# Tuning a minibinder against a bacterial glyoxalase-family protein

The starting design is a helical minibinder of 94 residues, set against a bacterial protein of the glyoxalase/bleomycin resistance/dioxygenase family. Its second and third helices rest on an exposed strand of the target, and the loop that follows reaches across neighboring strands. Every structure and binding effect here is computed, and none has been measured.

Target sequence: MIERLRQVFVHAHNLHEQCRFYETLGFKLRFRDGDRWAQFDTGDASFALAGDEEALGAAPGEWLPVFQVPSLDVSMTEARAAGGTVGDVRDMGDHGRTVRVTDNAGASFALFQPA

Starting binder: MSYKNVNFTKEEVKEMFKGDKEGLKLFLEVLYEKVNTLEGEEYEKYLELFSKLMVKKYGPMGYDENSEPADVDFEEVKDAVEALLKLMEELNNQ

On the helices, binder E29 and E44 form salt bridges with target R30 and R32, respectively. Binder Y32 lies against target L29 and R30, while binder S51, M54 and V55 gather around target F31. In the loop, binder M61 nestles among hydrophobic side chains, including target W37 and V66, and binder D64 pairs with target R4 and R6.

Each round makes one or more swaps in the binder and compares the result with the reference, the best design up to that point.

## Round 1: L24I

If L24I is tested, it is predicted to come out ahead of the reference. Neither leucine nor isoleucine at this spot in helix 2 keeps any lasting contact with the target. Elsewhere, binder P60 loses its backbone hydrogen bond to target W37, and binder A70 leaves target D94. The contacts don't explain the gain, and L24I is carried forward.

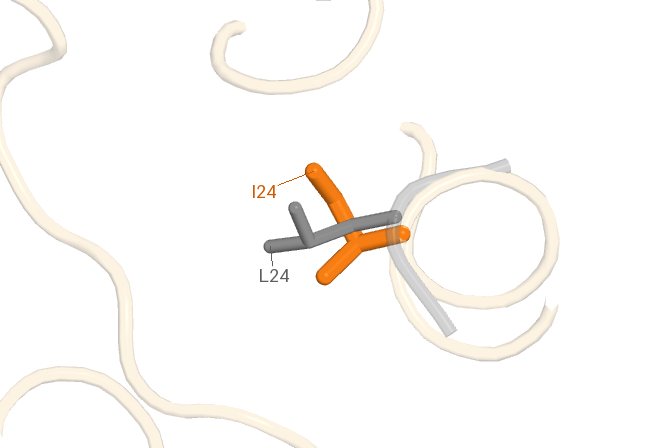
L24I, with no target residue near enough to draw; in the close-ups, old side chains are gray, new ones orange and target residues blue. Here and below, any dashes link polar atoms that lie close in one sampled model; a bond that most other predictions lack is treated as absent in the text.

## Round 2: Y32F+G62N

The Y32F+G62N mutant is expected to bind less avidly than the reference. In helix 2, phenylalanine lacks the hydroxyl that lets binder Y32 hydrogen-bond to the backbone of target L29, and its ring settles against target K28, R30 and D41. In the loop, binder N62 keeps glycine's backbone bond to target R6 while adding bulk against target H95 and F112. Either swap could be responsible, and both are dropped.

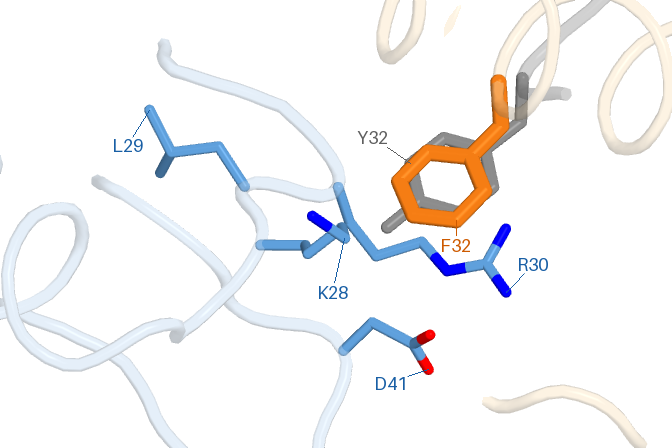
Y32F with target K28, L29, R30 and D41.

## Round 3: K78E

With K78E, predicted binding holds about steady. The swap reverses a charge in helix 4, where neither side chain engages the target, which probably explains the indifference. The reference keeps its lysine.

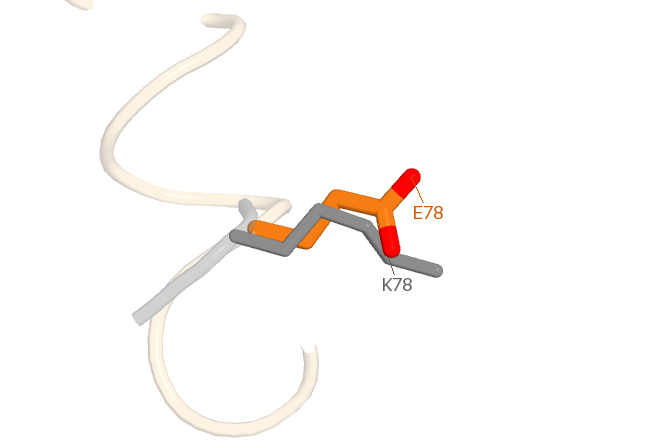
K78E, with no target residue close enough to show.

## Round 4: Y58F

Y58F should come out about level with the reference in predicted binding. Binder Y58, in helix 3, only grazes target H95. With phenylalanine, the backbone hydrogen-bonds to that histidine, while the bridge from binder E44 to target R32 disappears. The hydroxyl seems dispensable here, but the swap brings no gain and is set aside.

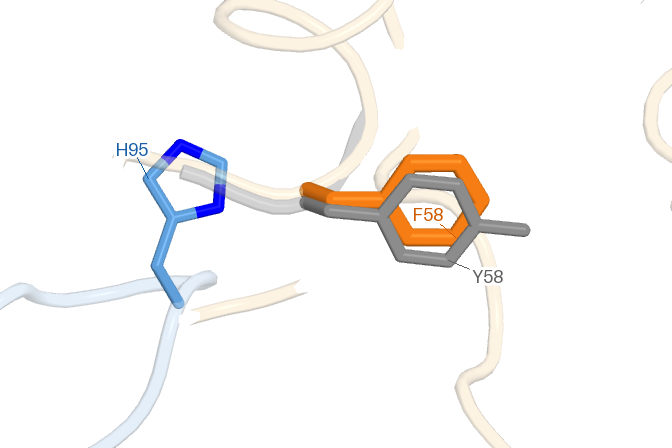
Y58F beside target H95.

## Round 5: Y63T

The Y63T mutant is predicted to bind less avidly than the reference. In the loop, binder Y63 leans on target R30. The shorter threonine touches target F31 instead, keeping the backbone bond to target Q39. Binder P60 and A70 recover the contacts lost in round 1, but binder E44 loses its salt bridge. Giving up the reach to target R30 may be the cost, and tyrosine stays.

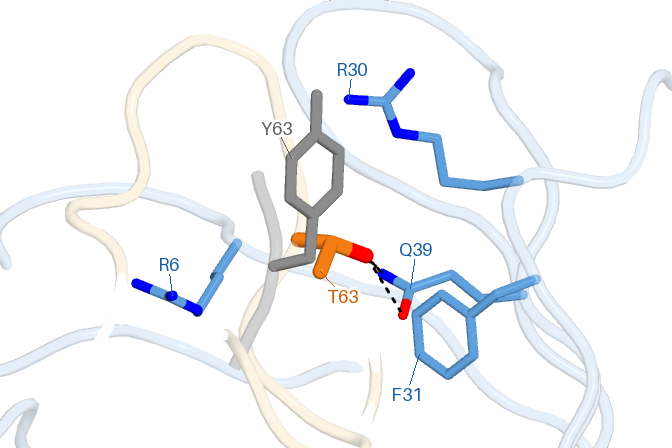
Y63T among target R6, R30, F31 and Q39.

## Round 6: Y32I

For Y32I, computed binding worsens sharply. The model cannot place this binder on the target with confidence, so there are no new contacts to read. Isoleucine offers neither tyrosine's flat ring against target L29 and R30 nor its hydrogen bond, suggesting that hydrophobic bulk alone is not enough. The swap is discarded.

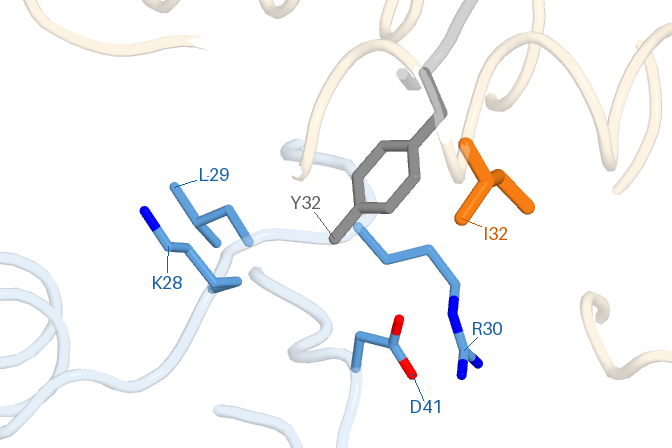
Y32I with target K28, L29, R30 and D41.

## Round 7: Y43I

Y43I is predicted to finish far behind the reference. Binder Y43, in helix 3, makes only glancing contact with target E23 and L29, yet the isoleucine version has no reliable docked arrangement. So little contact doesn't account for the loss, though the ring may help hold the binder's helices in position. Y43 is retained.

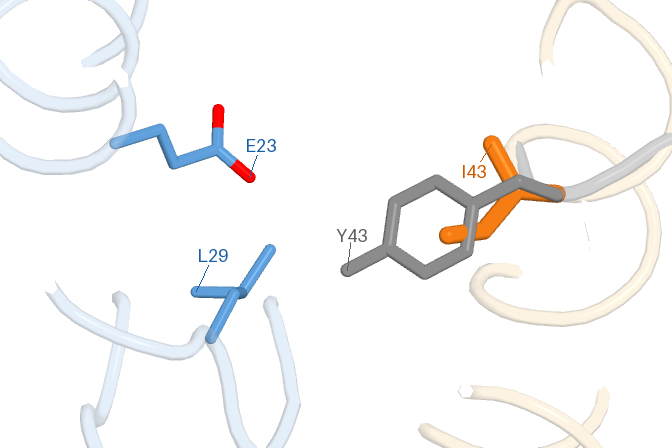
Y43I near target E23 and L29.

## Round 8: Y32L+E65D

The Y32L+E65D mutant is expected to bind far less avidly than the reference. Leucine removes the ring and hydroxyl that meet target L29 and R30, while aspartate shortens a loop residue with no persistent target contact in the reference. The binder's placement becomes uncertain. Round 6 makes Y32L the likelier cause, although the pair cannot be separated here. Neither is kept.

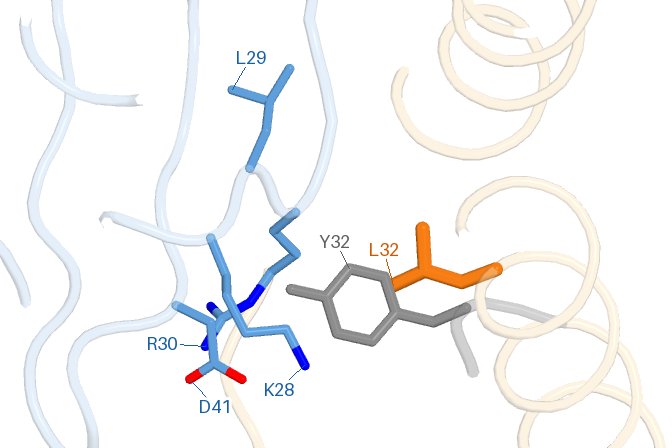
Y32L with target K28, L29, R30 and D41.

## Round 9: V35I+Y63E

With V35I+Y63E, predicted binding improves. Binder position 35, in helix 2, stays clear of the target before and after. At binder position 63, glutamate turns tyrosine's packing against target R30 into a salt bridge, and adds a side-chain hydrogen bond to target Q39 alongside the backbone one. An acid is a natural partner for this arginine and amide.

The surrounding loop adjusts too. Binder P60 moves from target W37 to M92 and H95, and binder G59 gains a backbone bond to H95. Binder D64 and S67 lose their polar links to target R6. This round alone cannot divide the credit, and both swaps enter the reference.

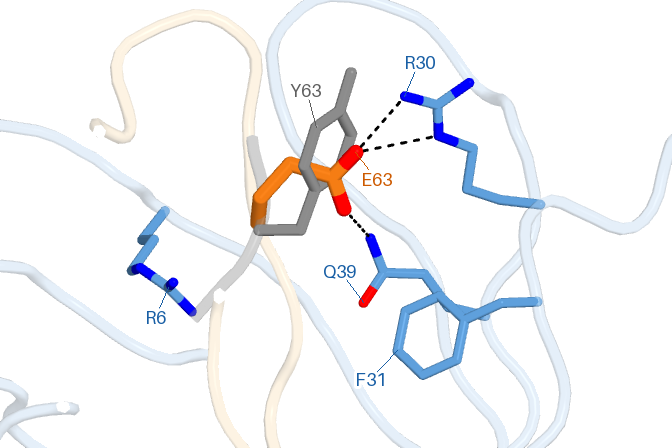
Y63E among target R6, R30, F31 and Q39.

## Round 10: N66D

If N66D is tested, the prediction puts it behind the reference. Binder N66, in the loop, rests against target R4, and aspartate adds a salt bridge to that contact. Meanwhile, binder E44 loses its bridge to target R32. Since binder D64 already pairs with target R4, another acid may add little to an already negative loop. N66 stays.

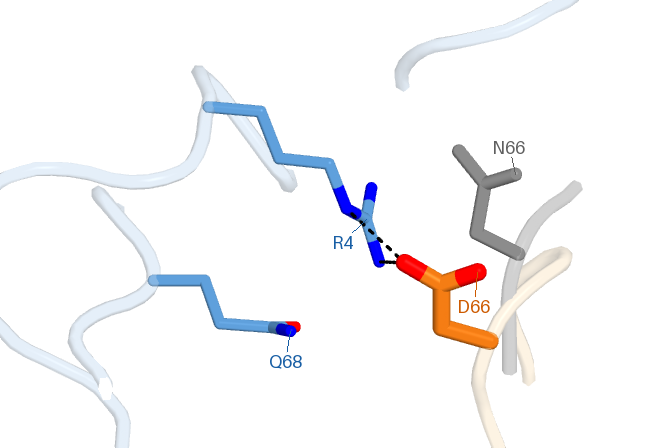
N66D with target R4 and Q68.

## Round 11: K57S

The K57S mutant is predicted to bind far more avidly than the reference. Lysine and serine alike merely brush target H95 from helix 3. The new contacts are in the loop, where binder E63 gains a backbone bond to target S46 and binder S67 regains its bond to target R6. Removing a long, positive side chain may help the loop settle on an arginine-rich surface, though the local contacts don't establish this. K57S joins the reference.

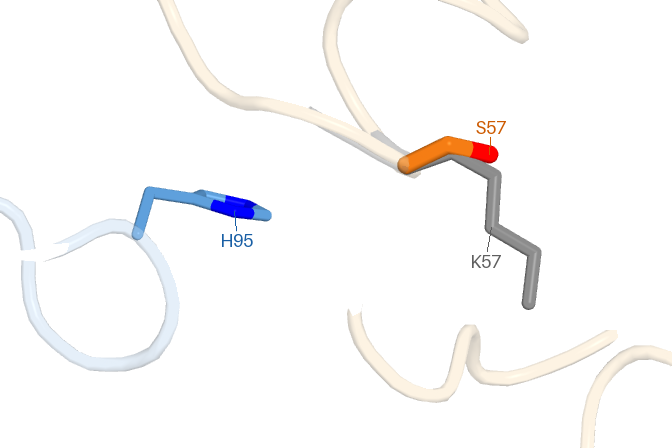
K57S beside target H95.

## Round 12: Y58F+D64S

For Y58F+D64S, modelled binding worsens. Binder residue 58 still only skims target H95. Serine at binder position 64 stays against target R6 but reduces the salt bridge with target R4 to a hydrogen bond. Binder M61 picks up target F112, while the loop bonds gained in round 11 and binder E44's bridge are lost. Y58F was neutral on an earlier reference, which points toward D64S without proving it. Both are left out.

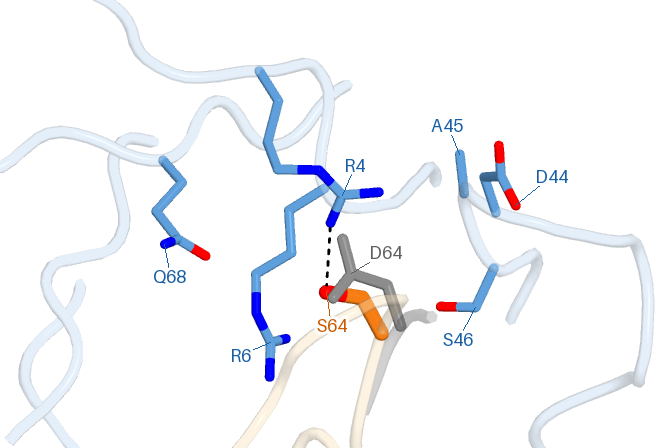
D64S with target R4, R6, D44, A45, S46 and Q68.

## Round 13: Y32M+F50L

Y32M+F50L is expected to land far behind the reference. Binder Y32 now hydrogen-bonds to target D41 as well as the L29 backbone, and methionine keeps only the packing against target R30. In helix 3, binder F50 lightly touches target R30 and F31, whereas leucine just reaches R30. Binder S51 and M54 also lose packing along this strand. Removing both rings may loosen the helices' seat, with the share of each unknown. The reference is unchanged.

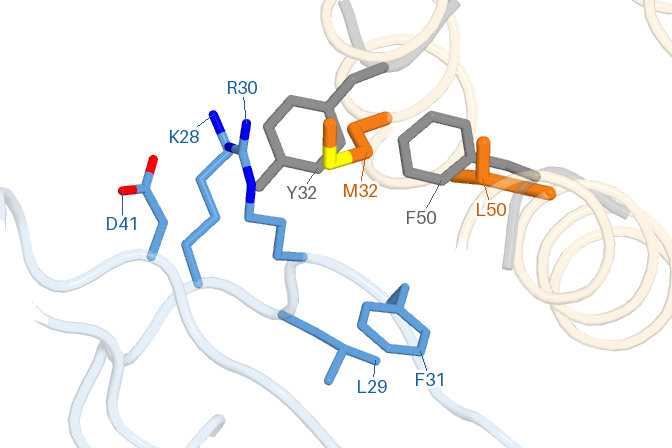
Y32M+F50L with target K28, L29, R30, F31 and D41.

## Round 14: E63Y

The E63Y mutant is predicted to bind far less avidly than the reference. The restored tyrosine packs against target R30 and hydrogen-bonds to it, but the salt bridge is gone, along with the side-chain bond to target Q39 and the backbone bond to target S46. Binder P60 and E65 also part from target M92 and D44, respectively. This reversal isolates binder position 63 and supports glutamate as a contributor in round 9. E63 stays.

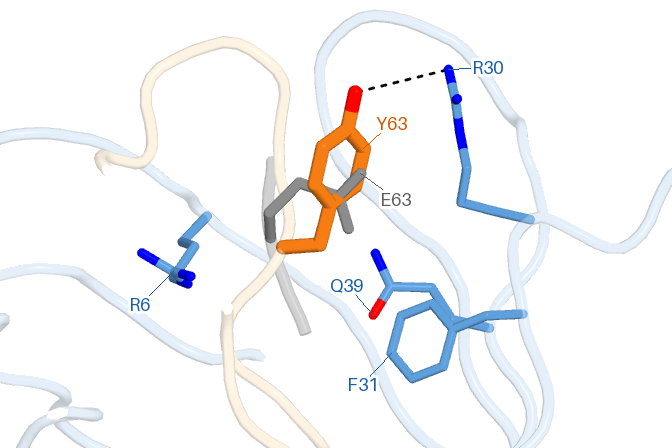
E63Y among target R6, R30, F31 and Q39.

## Round 15: Y58Q

With Y58Q, computed binding drops steeply. Binder Q58 makes a backbone bond to target H95, which tyrosine hardly contacts, and binder P60 returns to target W37. However, binder E63, D64 and E65 lose contacts with target S46, R6 and D44, respectively. Since phenylalanine was tolerated in round 4, the aromatic ring probably matters, perhaps by supporting the start of the loop. The swap is not kept.

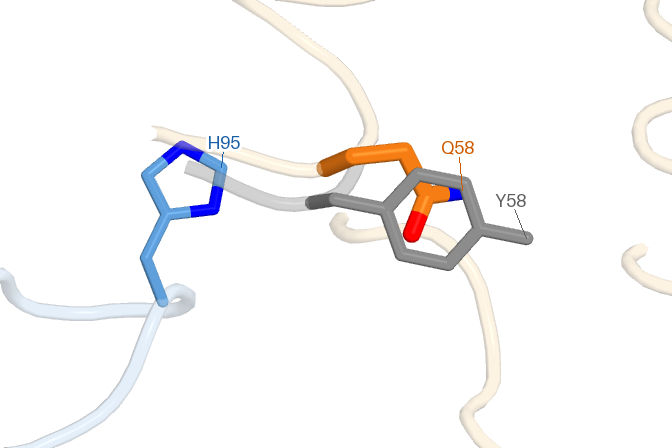
Y58Q beside target H95.

## Round 16: G62S

If G62S is tested, it is predicted to fall far behind the reference. Serine preserves the backbone bond to target R6 and adds a side chain against target H95. Around it, binder P60 shifts from target M92 to W37, binder M61 trades its backbone bond from target Q7 to R6, and binder E63 loses its backbone bond to target Q39. The loop may need glycine's small size or flexibility, which would also fit the result with asparagine in round 2. Glycine remains.

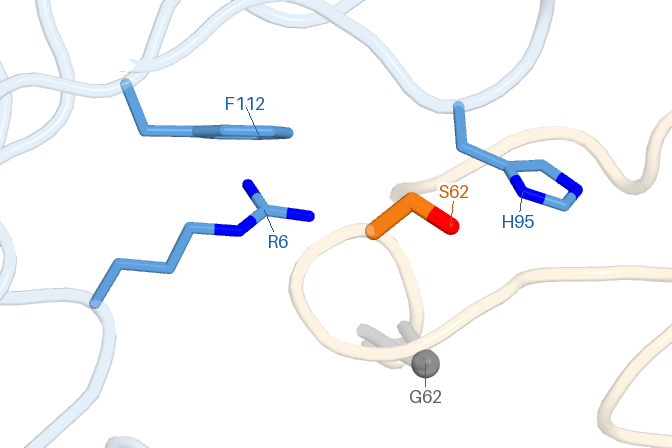
G62S with target R6, H95 and F112, the old binder overlaid on the new pose.

## The resulting design: L24I+V35I+K57S+Y63E

The best design is the reference set in round 11. It is predicted to bind far better than the start, with a confidently modelled interface.

Final binder: MSYKNVNFTKEEVKEMFKGDKEGIKLFLEVLYEKINTLEGEEYEKYLELFSKLMVKSYGPMGEDENSEPADVDFEEVKDAVEALLKLMEELNNQ

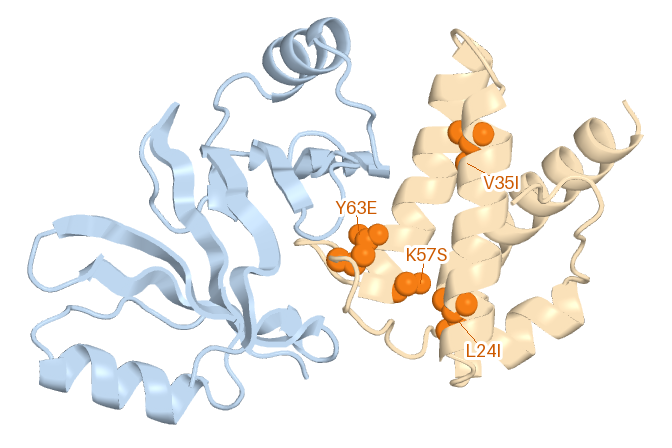
The whole final complex, with the target pale blue, the binder pale orange and side chains that differ from the start shown as orange spheres.

## What this target wants

The predictions favor well-placed acids facing the target's arginines. Glutamate at binder position 63, meeting target R30 and Q39, has the clearest support. Binder D64 pairs with target R4, and binder E29 and E44 with target R30 and R32. More acid is not automatically better, as N66D shows.

They also favor tyrosine at binder position 32, with its ring on target L29 and R30 and its hydroxyl free to hydrogen-bond. Binder S51, M54 and V55 cover target F31, and binder M61 fills the patch formed by target W37, V66, M92 and T98, though these positions were never varied.

Residues with little direct contact matter too. The models prefer serine over lysine at binder position 57, an aromatic ring at 58, tyrosine over isoleucine at 43 and isoleucine at 24. The value of binder I35 on its own is unknown. The changes to avoid are replacing these aromatic rings with nonaromatic side chains, giving binder G62 a side chain, and removing the charge at binder position 63.